# Reshaping an antibody against a phage tail assembly chaperone

The surface this antibody covers is a patchwork of short helices and loops, where exposed aromatic side chains sit beside acidic ones. It belongs to a tail assembly chaperone from Caudoviricetes, the tailed phages. All structures here were predicted, and the binding changes were computed from them rather than measured.

Target: MKITKVSALSGKTNEMDLDITEDRLLAWQNAADDDPNRFVQHAFPDLTDDEREFLITGVTQEEWDATFPPEEEDMDEADWVGR

Starting Fv: VH: EVQLVQSGAEVKKPGASVKVSCKASGYPIALRSMYWVRQAPGQGLEWIGEISPIQDLRNFNEKFKSRATLTVDTSTSTAYLELSSLRSEDTAVYYCARYAFNDYWGQGTLVTVSS VL: DIQMTQSPSSLSASVGDRVTITCKASQNVNKDLAWFQQKPGKAPKGLIRSISTLQSGVPSRFSGSGSGTDFTLTISSLQPEDFATYYCQQSYGLHMTFGQGTKVEIK

Predicted structure:
């Protein structure tokens, strides 16, 4: 189903098409805090980390990477020069 | 740039409590779950628990559940681990770590428990 | 709780060697497996997430593979800076757990 959430990072409305049902979504949201199904990895074992995170925060991997660019440059060039 | 900066080393007596802070900068602390791990001298990594600030949800290793408290203060961007009823076996380096996408770890906080 | 068992507990290898570290879970952890590197006196550093996805800035000589309960970290050509302890971690269960660690020493 299509899931629309306002991103907790940007405030923009993001959308993701997730292979889940409304019944599973409601069951997760309504589970008691001591129920294993309250935890996103148990409720949606078939979703990726990025998809699970979207359900919680509305943040996408693209949006995160644009805000917090990869560190590759720092690790490749200056790692052992007199730190 | 994301950083997790922890409070300084602590020396405690058995039976006392310790409160370790973890200040997040470079992102809103509420956006990611934070978990806590400890490492006794010469030992491996032991997960203590995690907190999801957005969900107000906590999950603990059963070993620590009765003694550990996890909180987040979003106004100061600081997470806290409080561990009570300390024993010599609690001597370790305590780390905060942010979960998901890219992992970030604090520098660690040495807690020494000795009589 | 899901136990993670690493093999070997330690190994010695030469620069340029292919190094393989295995991690076995006591039950299916789906794709929720990560690898961390820790150098002495330092915090752990994330290498791999979701079995095989390299974290940002991690050299391409590191790779992860496996499924379900059996996972492998491979260093295709060991470098001097790879001297460290490596941990696998599962995040599928209610409680995160780590393997006991594998210490990689340079001959």
């Amino acid at each position: 189903m299509k899931i629309t959430k306002v991103s907790a990072l940007s405030g923009k409305t993001n959308e993701m098409d997730l292979d889940i049902t409304e019944d599973r979504l409601l069951a997760w949201q309504n589970a008691a805090d001591d129920d294993p199904n309250r935890f996103v990895q148990h409720a949606f074992p078939d979703l990726t980390d990025d998809e699970r995170e979207f359900l919680i925060t509305g943040v996408t991997q693209e949006e995160w990477d644009a805000t917090f660019p990869p560190e590759e440059e720092d690790m490749d060039e200056a790692d052992w020069v007199g730190r | 740039e994301v950083q997790l900066v922890q409070s300084g080393a602590e020396v405690k007596k058995p039976g006392a409590s310790v409160k370790v802070s973890c200040k997040a900068s470079g992102y809103p602390i509420a956006l990611r779950s934070m978990y806590w791990v400890r490492q006794a001298p010469g030992q491996g990594l032991e997960w203590i628990g995690e907190i999801s600030p957005i969900q107000d949800l906590r999950n603990f290793n059963e070993k620590f559940k009765s003694r550990a408290t996890l909180t987040v203060d979003t106004s100061t961007s600081t997470a806290y681990l409080e561990l009570s009823s300390l024993r010599s076996e609690d001597t370790a380096v305590y780390y905060c770590a942010r979960y998901a996408f890219n992992d970030y770890w604090g520098q660690g906080t040495l807690v020494t428990v000795s009589s | 709780d899901i136990q993670m068992t690493q093999s070997p507990s330690s190994l010695s290898a030469s620069v340029g060697d292919r190094v393989t570290i295995t991690c076995k879970a006591s039950q299916n952890v789906n794709k929720d497996l990560a690898w961390f590197q820790q150098k002495p006196g330092k915090a752990p550093k994330g290498l791999i997430r979701s079995i095989s996805t390299l974290q940002s800035g991690v050299p391409s000589r590191f790779s992860g593979s496996g499924s379900g309960t059996d996972f492998t970290l491979t260093i295709s050509s060991l470098q001097p800076e790879d001297f460290a302890t490596y941990y696998c971690q599962q995040s599928y269960g209610l409680h995160m757990t780590f393997g006991q660690g594998t210490k990689v020493e340079i001959k």

Numbering runs sequentially along each chain. Antibody residues are marked VH or VL; unmarked residues are the target's. Each mutant was built on, and compared with, the best design so far: the working design.

## VH I54R + VH R98H

VH I54, in CDR-H2, rested against T57, while VH R98, in CDR-H3, only grazed W64. The mutant was predicted to grip the target less firmly. The new arginine still reached T57, but the histidine found no lasting partner. Either substitution could have been responsible.

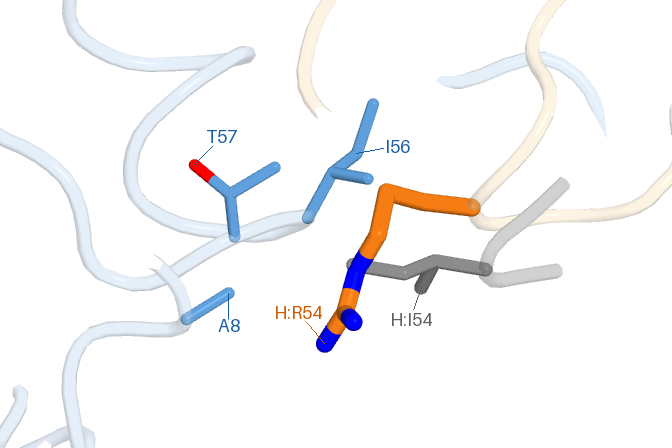
VH I54R near A8, I56 and T57, with the old side chain gray, the new one orange and target residues blue. Throughout, dashed lines are the polar contacts of just the one model drawn; the discussion ignores those that don't recur across predictions.

## VH N59H + VH Y99P

VH N59 lay against F39, and VH Y99 had no regular partner. The modelled effect on complex formation was about nil, so the working design stood. Histidine kept the F39 contact and proline stayed clear of the target, which may explain why so little changed.

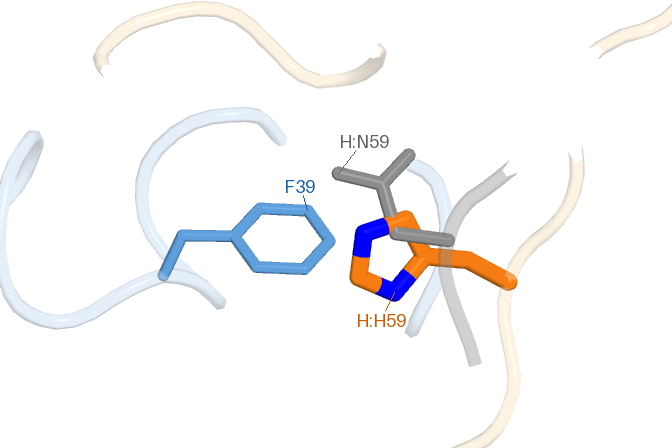
VH N59H beside F39.

## VH L57G + VH Y99N

VH L57 nestled among D33, R38 and F39; VH Y99 was free of the target. The prediction was reduced binding. Glycine merely brushed R38, and asparagine engaged nothing. Removing the leucine side chain probably left that patch uncovered.

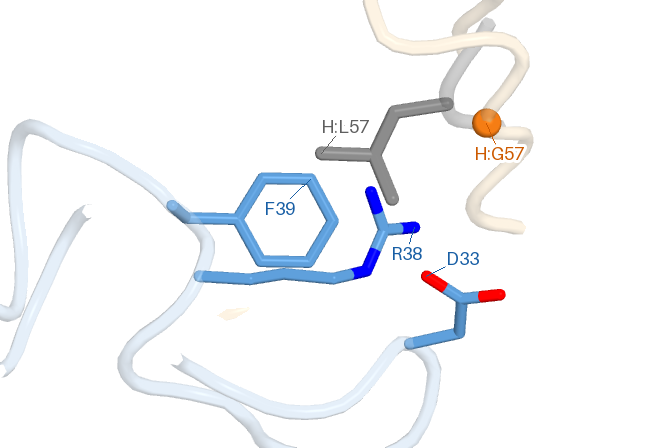
VH L57G with D33, R38 and F39.

## VH Q55F + VH N59Y

VH Q55 touched I56, and VH N59 touched F39. Predicted affinity went down. Phenylalanine met R38 instead of I56, while tyrosine stayed on F39. The antibody moved, parting VH I54 from T57 and VH L31 from L9, so the added rings may have crowded CDR-H2.

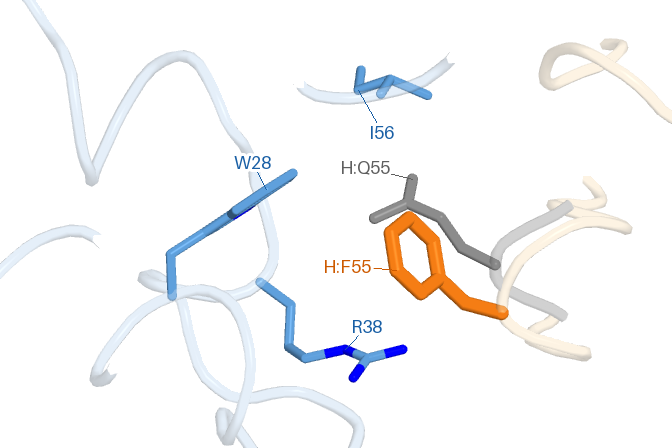
VH Q55F with W28, R38 and I56.

## VH A100N + VL D32Y

VH A100 scarcely reached E53. VL D32, in CDR-L1, formed a salt bridge with R52 but sat near the equally negative D49. The change helped predicted binding, and the mutant became the working design.

Asparagine lay against D49 and hydrogen-bonded to E53. Tyrosine leaned on P45 and R52, hydrogen-bonding to the former's backbone and to the latter. It plausibly relieved the repulsion while keeping hold of R52, though both substitutions added contacts.

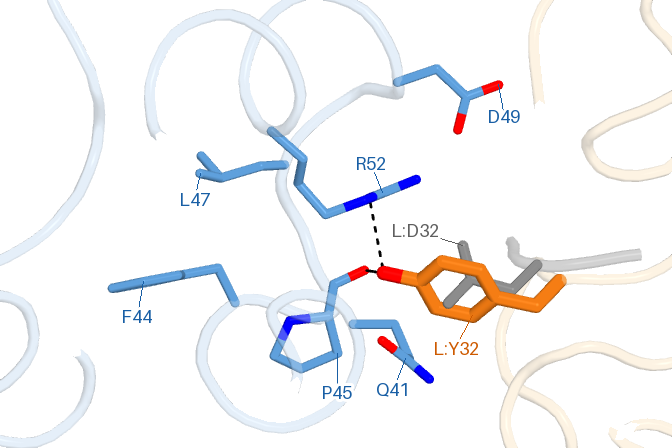
VL D32Y among P45, L47, D49 and R52.

## VH L57R + VL N30G

VH L57 now contacted D33 and R38, while VL N30 skimmed P45 and D46. The model gave this mutant a weaker grip. Arginine put its positive charge beside R38, a likely source of repulsion, and glycine lost touch with the target. As the antibody resettled, VL Y32 also gave up its bond to the P45 backbone.

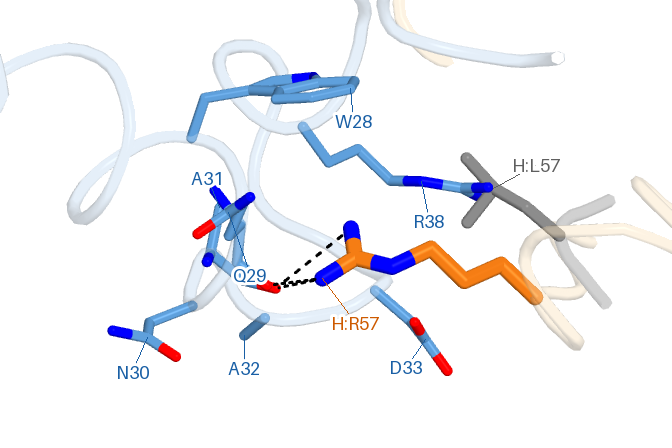
VH L57R near D33 and R38.

## VH L31Q + VH N59W

VH L31, in CDR-H1, sat in a hydrophobic cluster with A8, L9 and W64; VH N59 bordered F39. The computed result was a large loss in complex formation. Glutamine hydrogen-bonded to the A8 backbone but abandoned L9 and W64, and tryptophan stayed on F39 in an altered binding geometry. A polar bond was probably poor payment for lost hydrophobic contact, although the bulky tryptophan may have contributed.

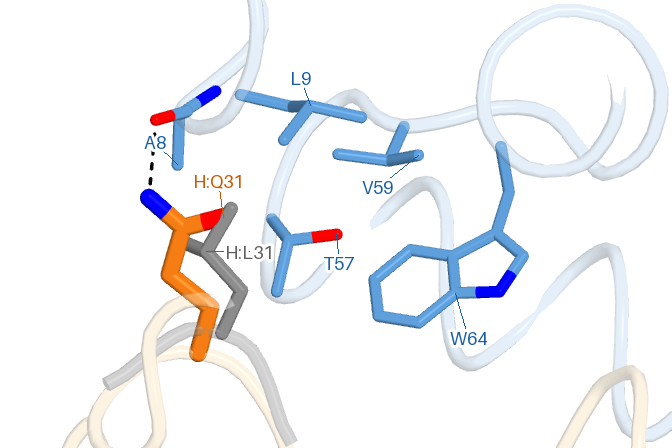
VH L31Q with A8, L9 and W64.

## VH L31R + VH Q55E

These substitutions replaced the same leucine, between A8, L9 and W64, and the glutamine next to I56. The prediction was greatly reduced binding. The model could not place the antibody reliably, so the new contacts are unknown. Introducing charges against nonpolar surfaces is a plausible but unconfirmed cause.

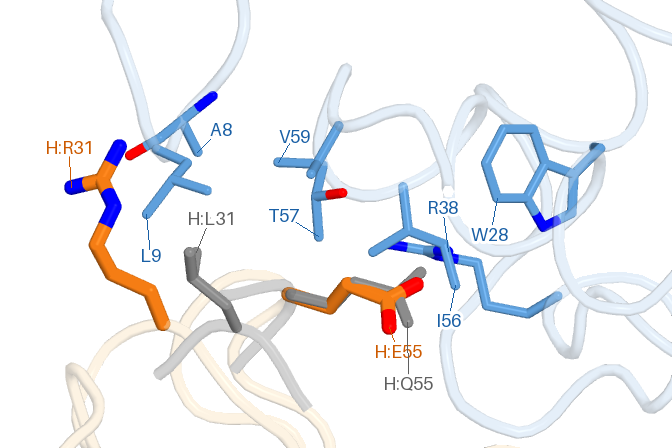
VH L31R + VH Q55E laid onto the earlier design's pose, near A8, L9, R38 and I56.

## VH N102R + VL N30R

VH N102 had no persistent contact, and VL N30 only skirted P45 and D46. Predicted affinity went up, making this the working design.

VL R30 formed a salt bridge with D46, and VH R102 touched W80 in the target's acidic tail. The antibody repositioned: VL L94 gained a backbone hydrogen bond to Q41, while VH F101 left D49 and E53. Extra positive charge likely suited these acidic surroundings, but neither arginine was tested alone.

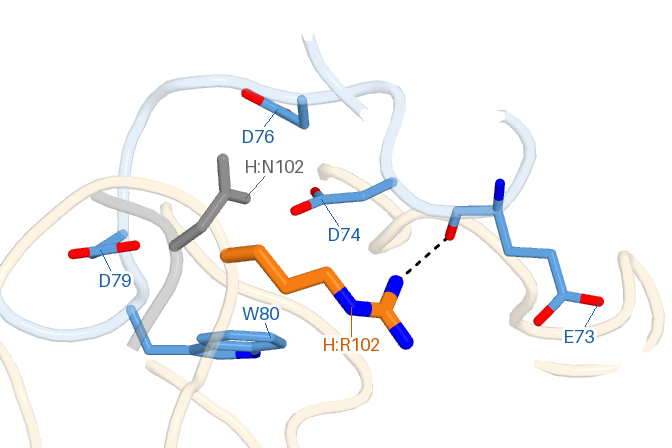
VH N102R near W80, D76 and D79.

## VH R32Y + VH N100Y

VH R32 lay across W64 and formed a salt bridge with E53, which VH N100 also hydrogen-bonded while touching D49. The change badly hurt predicted binding. The tyrosines still touched these residues between them, but neither bonded to E53, and a shift pulled VH L31 off W64. Ring contacts apparently could not replace polar partners for that glutamate.

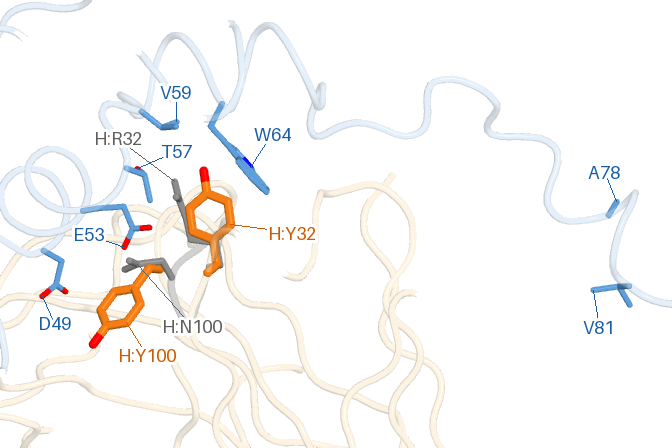
VH R32Y + VH N100Y around D49, E53 and W64.

## VH Y27A + VH Y99D

VH Y27 rested on W64, while VH Y99 remained unengaged. The mutant was expected to hold the target far less firmly. In a rearranged interface, alanine touched W64 and F68, aspartate just reached E53, and VH R32 slipped off W64. Losing a large ring and bringing an acid toward a glutamate could each have been costly.

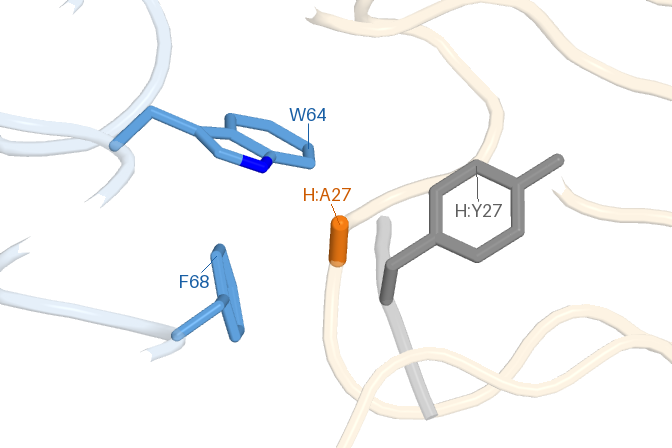
VH Y27A beside W64 and F68.

## VH R32N + VH F101Y

VH R32 spanned E53 and W64, and VH F101 by now touched only Q61. Modelled complex formation suffered a large loss. Asparagine kept a hydrogen bond to E53, without the salt bridge or the W64 contact. With the antibody reseated, tyrosine spread across D50, E53, T60, Q61 and W64 and bonded to the V59 backbone. That broad contact did not rescue the mutant, again suggesting that the arginine mattered.

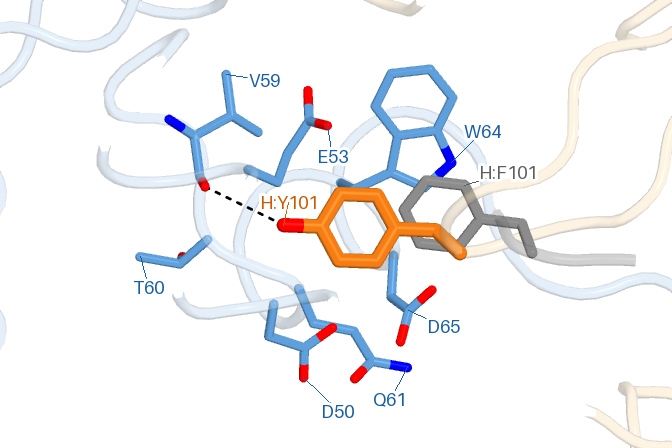
VH R32N's companion substitution, VH F101Y, among E53, V59, Q61 and W64.

## VH A30R + VH F101P

VH A30 had no dependable contact, and VH F101 leaned on Q61. The prediction was enhanced binding, and both substitutions entered the working design.

Arginine hydrogen-bonded to the A8 backbone and proline settled against W64, although VH N100 lost its bond to E53. Proline rings fit well against aromatic faces and can stiffen a loop, so the gain may have come from CDR-H3, the new arginine or both.

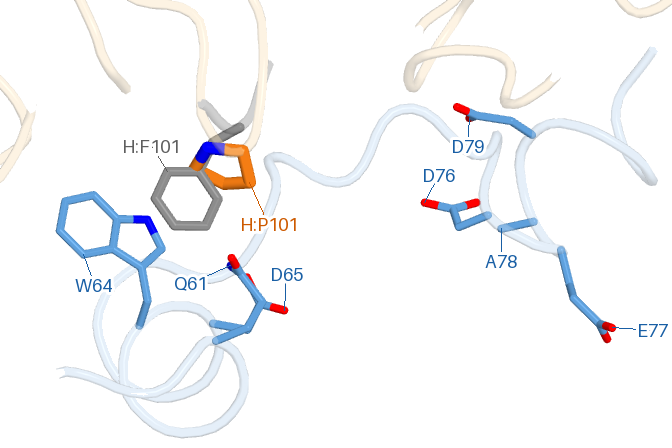
VH F101P near Q61 and W64.

## VH L57W + VL R30Y

VH L57 covered D33, R38 and F39, while VL R30 paired with D46. Predicted affinity fell sharply. Tryptophan retained the leucine's partners and added a bond to the D33 backbone, but VH N59 came away from F39. Tyrosine touched P45 in place of D46. The missing salt bridge was a likely cost, perhaps compounded by crowding in CDR-H2.

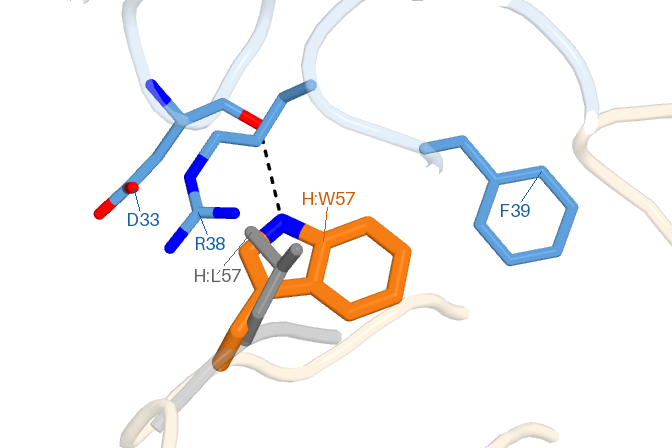
VH L57W with D33, R38 and F39.

## VH P101F + VL Y32D

Both substitutions restored starting residues. VH P101 sat on W64, and VL Y32 hydrogen-bonded to R52 and the L47 backbone. The change hurt computed binding. Phenylalanine touched E53, T60, Q61 and W64, while aspartate regained its salt bridge with R52 along with its uncomfortable proximity to D49. This supported keeping the proline and tyrosine, without separating their contributions.

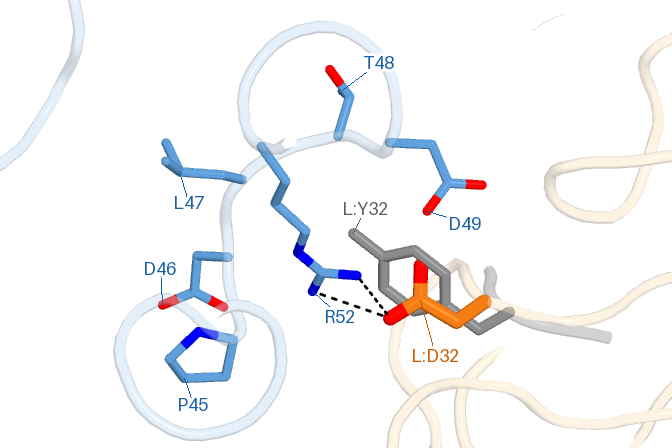
VL Y32D with L47, D49 and R52.

## VH R30D + VL R30Y

VH R30 bonded to the A8 backbone, and VL R30 to the D46 carboxylate. The predicted grip weakened. Aspartate found no partner, tyrosine again met P45, and the hydrogen bonds from VH E50 and VL L94 to Q41 disappeared. Giving up positive charge at both sites probably suited this acidic target poorly.

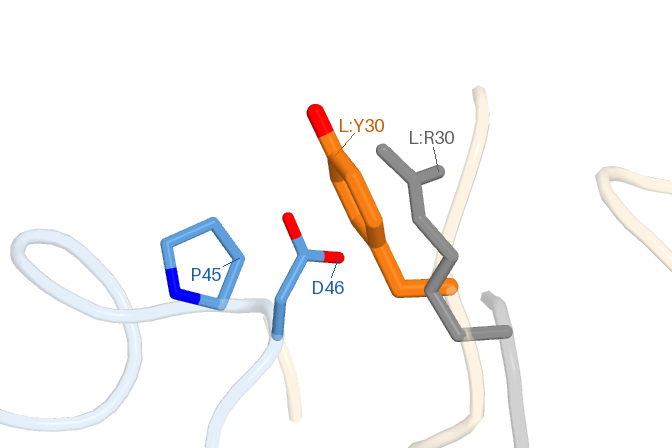
VL R30Y beside P45 and D46.

## VH R30A + VH R102P

VH R30 held the A8 backbone, whereas VH R102 no longer had a consistent partner. The model showed a loss in complex formation. Neither replacement engaged the target, and VH P101 lost W64. The missing A8 bond may have mattered, as may a change in loop shape from consecutive prolines.

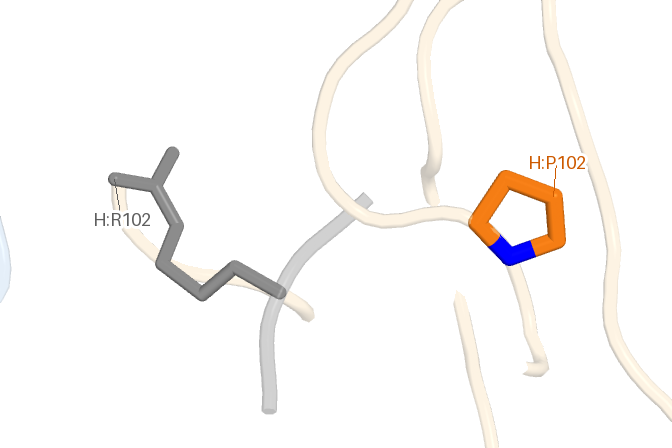
VH R102P, with the old binder laid onto the new pose and no target residue close enough to draw.

## VH Q55W + VL R30Y

VH Q55 adjoined I56, and VL R30 was paired with D46. The prediction was much reduced binding. Tryptophan contacted both R38 and I56, but tyrosine once more traded the salt bridge for P45, and the same bonds to Q41 vanished. Every mutant carrying VL R30Y fared worse, which casts suspicion on it, though it never appeared alone.

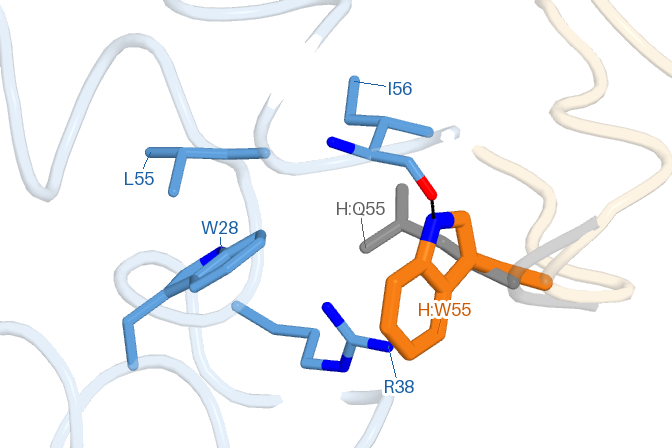
VH Q55W with W28, R38 and I56.

## What the predictions favor against this target

The best design combined VH A30R + VH A100N + VH F101P + VH N102R + VL N30R + VL D32Y. Its modelled interface was confident, and its predicted binding far better than the start's.

Final Fv: VH: EVQLVQSGAEVKKPGASVKVSCKASGYPIRLRSMYWVRQAPGQGLEWIGEISPIQDLRNFNEKFKSRATLTVDTSTSTAYLELSSLRSEDTAVYYCARYNPRDYWGQGTLVTVSS VL: DIQMTQSPSSLSASVGDRVTITCKASQNVRKYLAWFQQKPGKAPKGLIRSISTLQSGVPSRFSGSGSGTDFTLTISSLQPEDFATYYCQQSYGLHMTFGQGTKVEIK

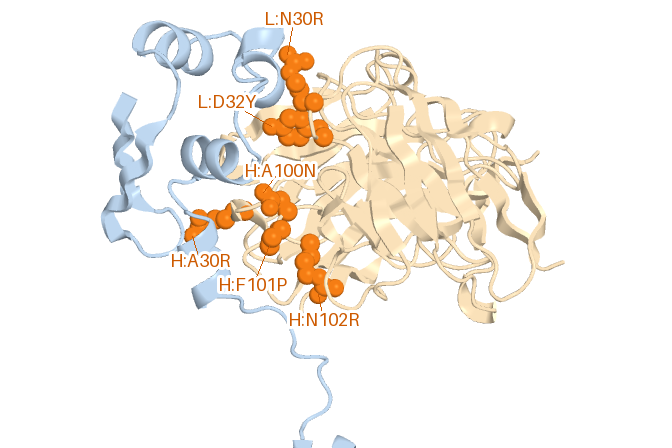
The final complex, with the target pale blue, the binder pale orange and side chains that differ from the start as orange spheres.

Because substitutions came in pairs, single-position preferences remain inferences. The predictions favor nonpolar cover for the patch around A8, L9, W64 and F68, supplied by an aromatic at VH 27, leucine at VH 31 and prolines at VH 28 and VH 101. They favor arginines where these can reach a partner: VH 32 for E53, VL 30 for D46 and VH 30 for the A8 backbone. Between D49 and R52, they prefer a neutral hydrogen-bonding ring at VL 32.

Along I56, T57, R38 and F39, they favor the medium-sized residues already present: VH I54, VH Q55, VH L57 and VH N59, with histidine tolerated at the last. The things to avoid are acids near D49 or E53, positive charge beside R38, polar replacements for VH L31 and bulky rings in CDR-H2, even when those rings add contacts.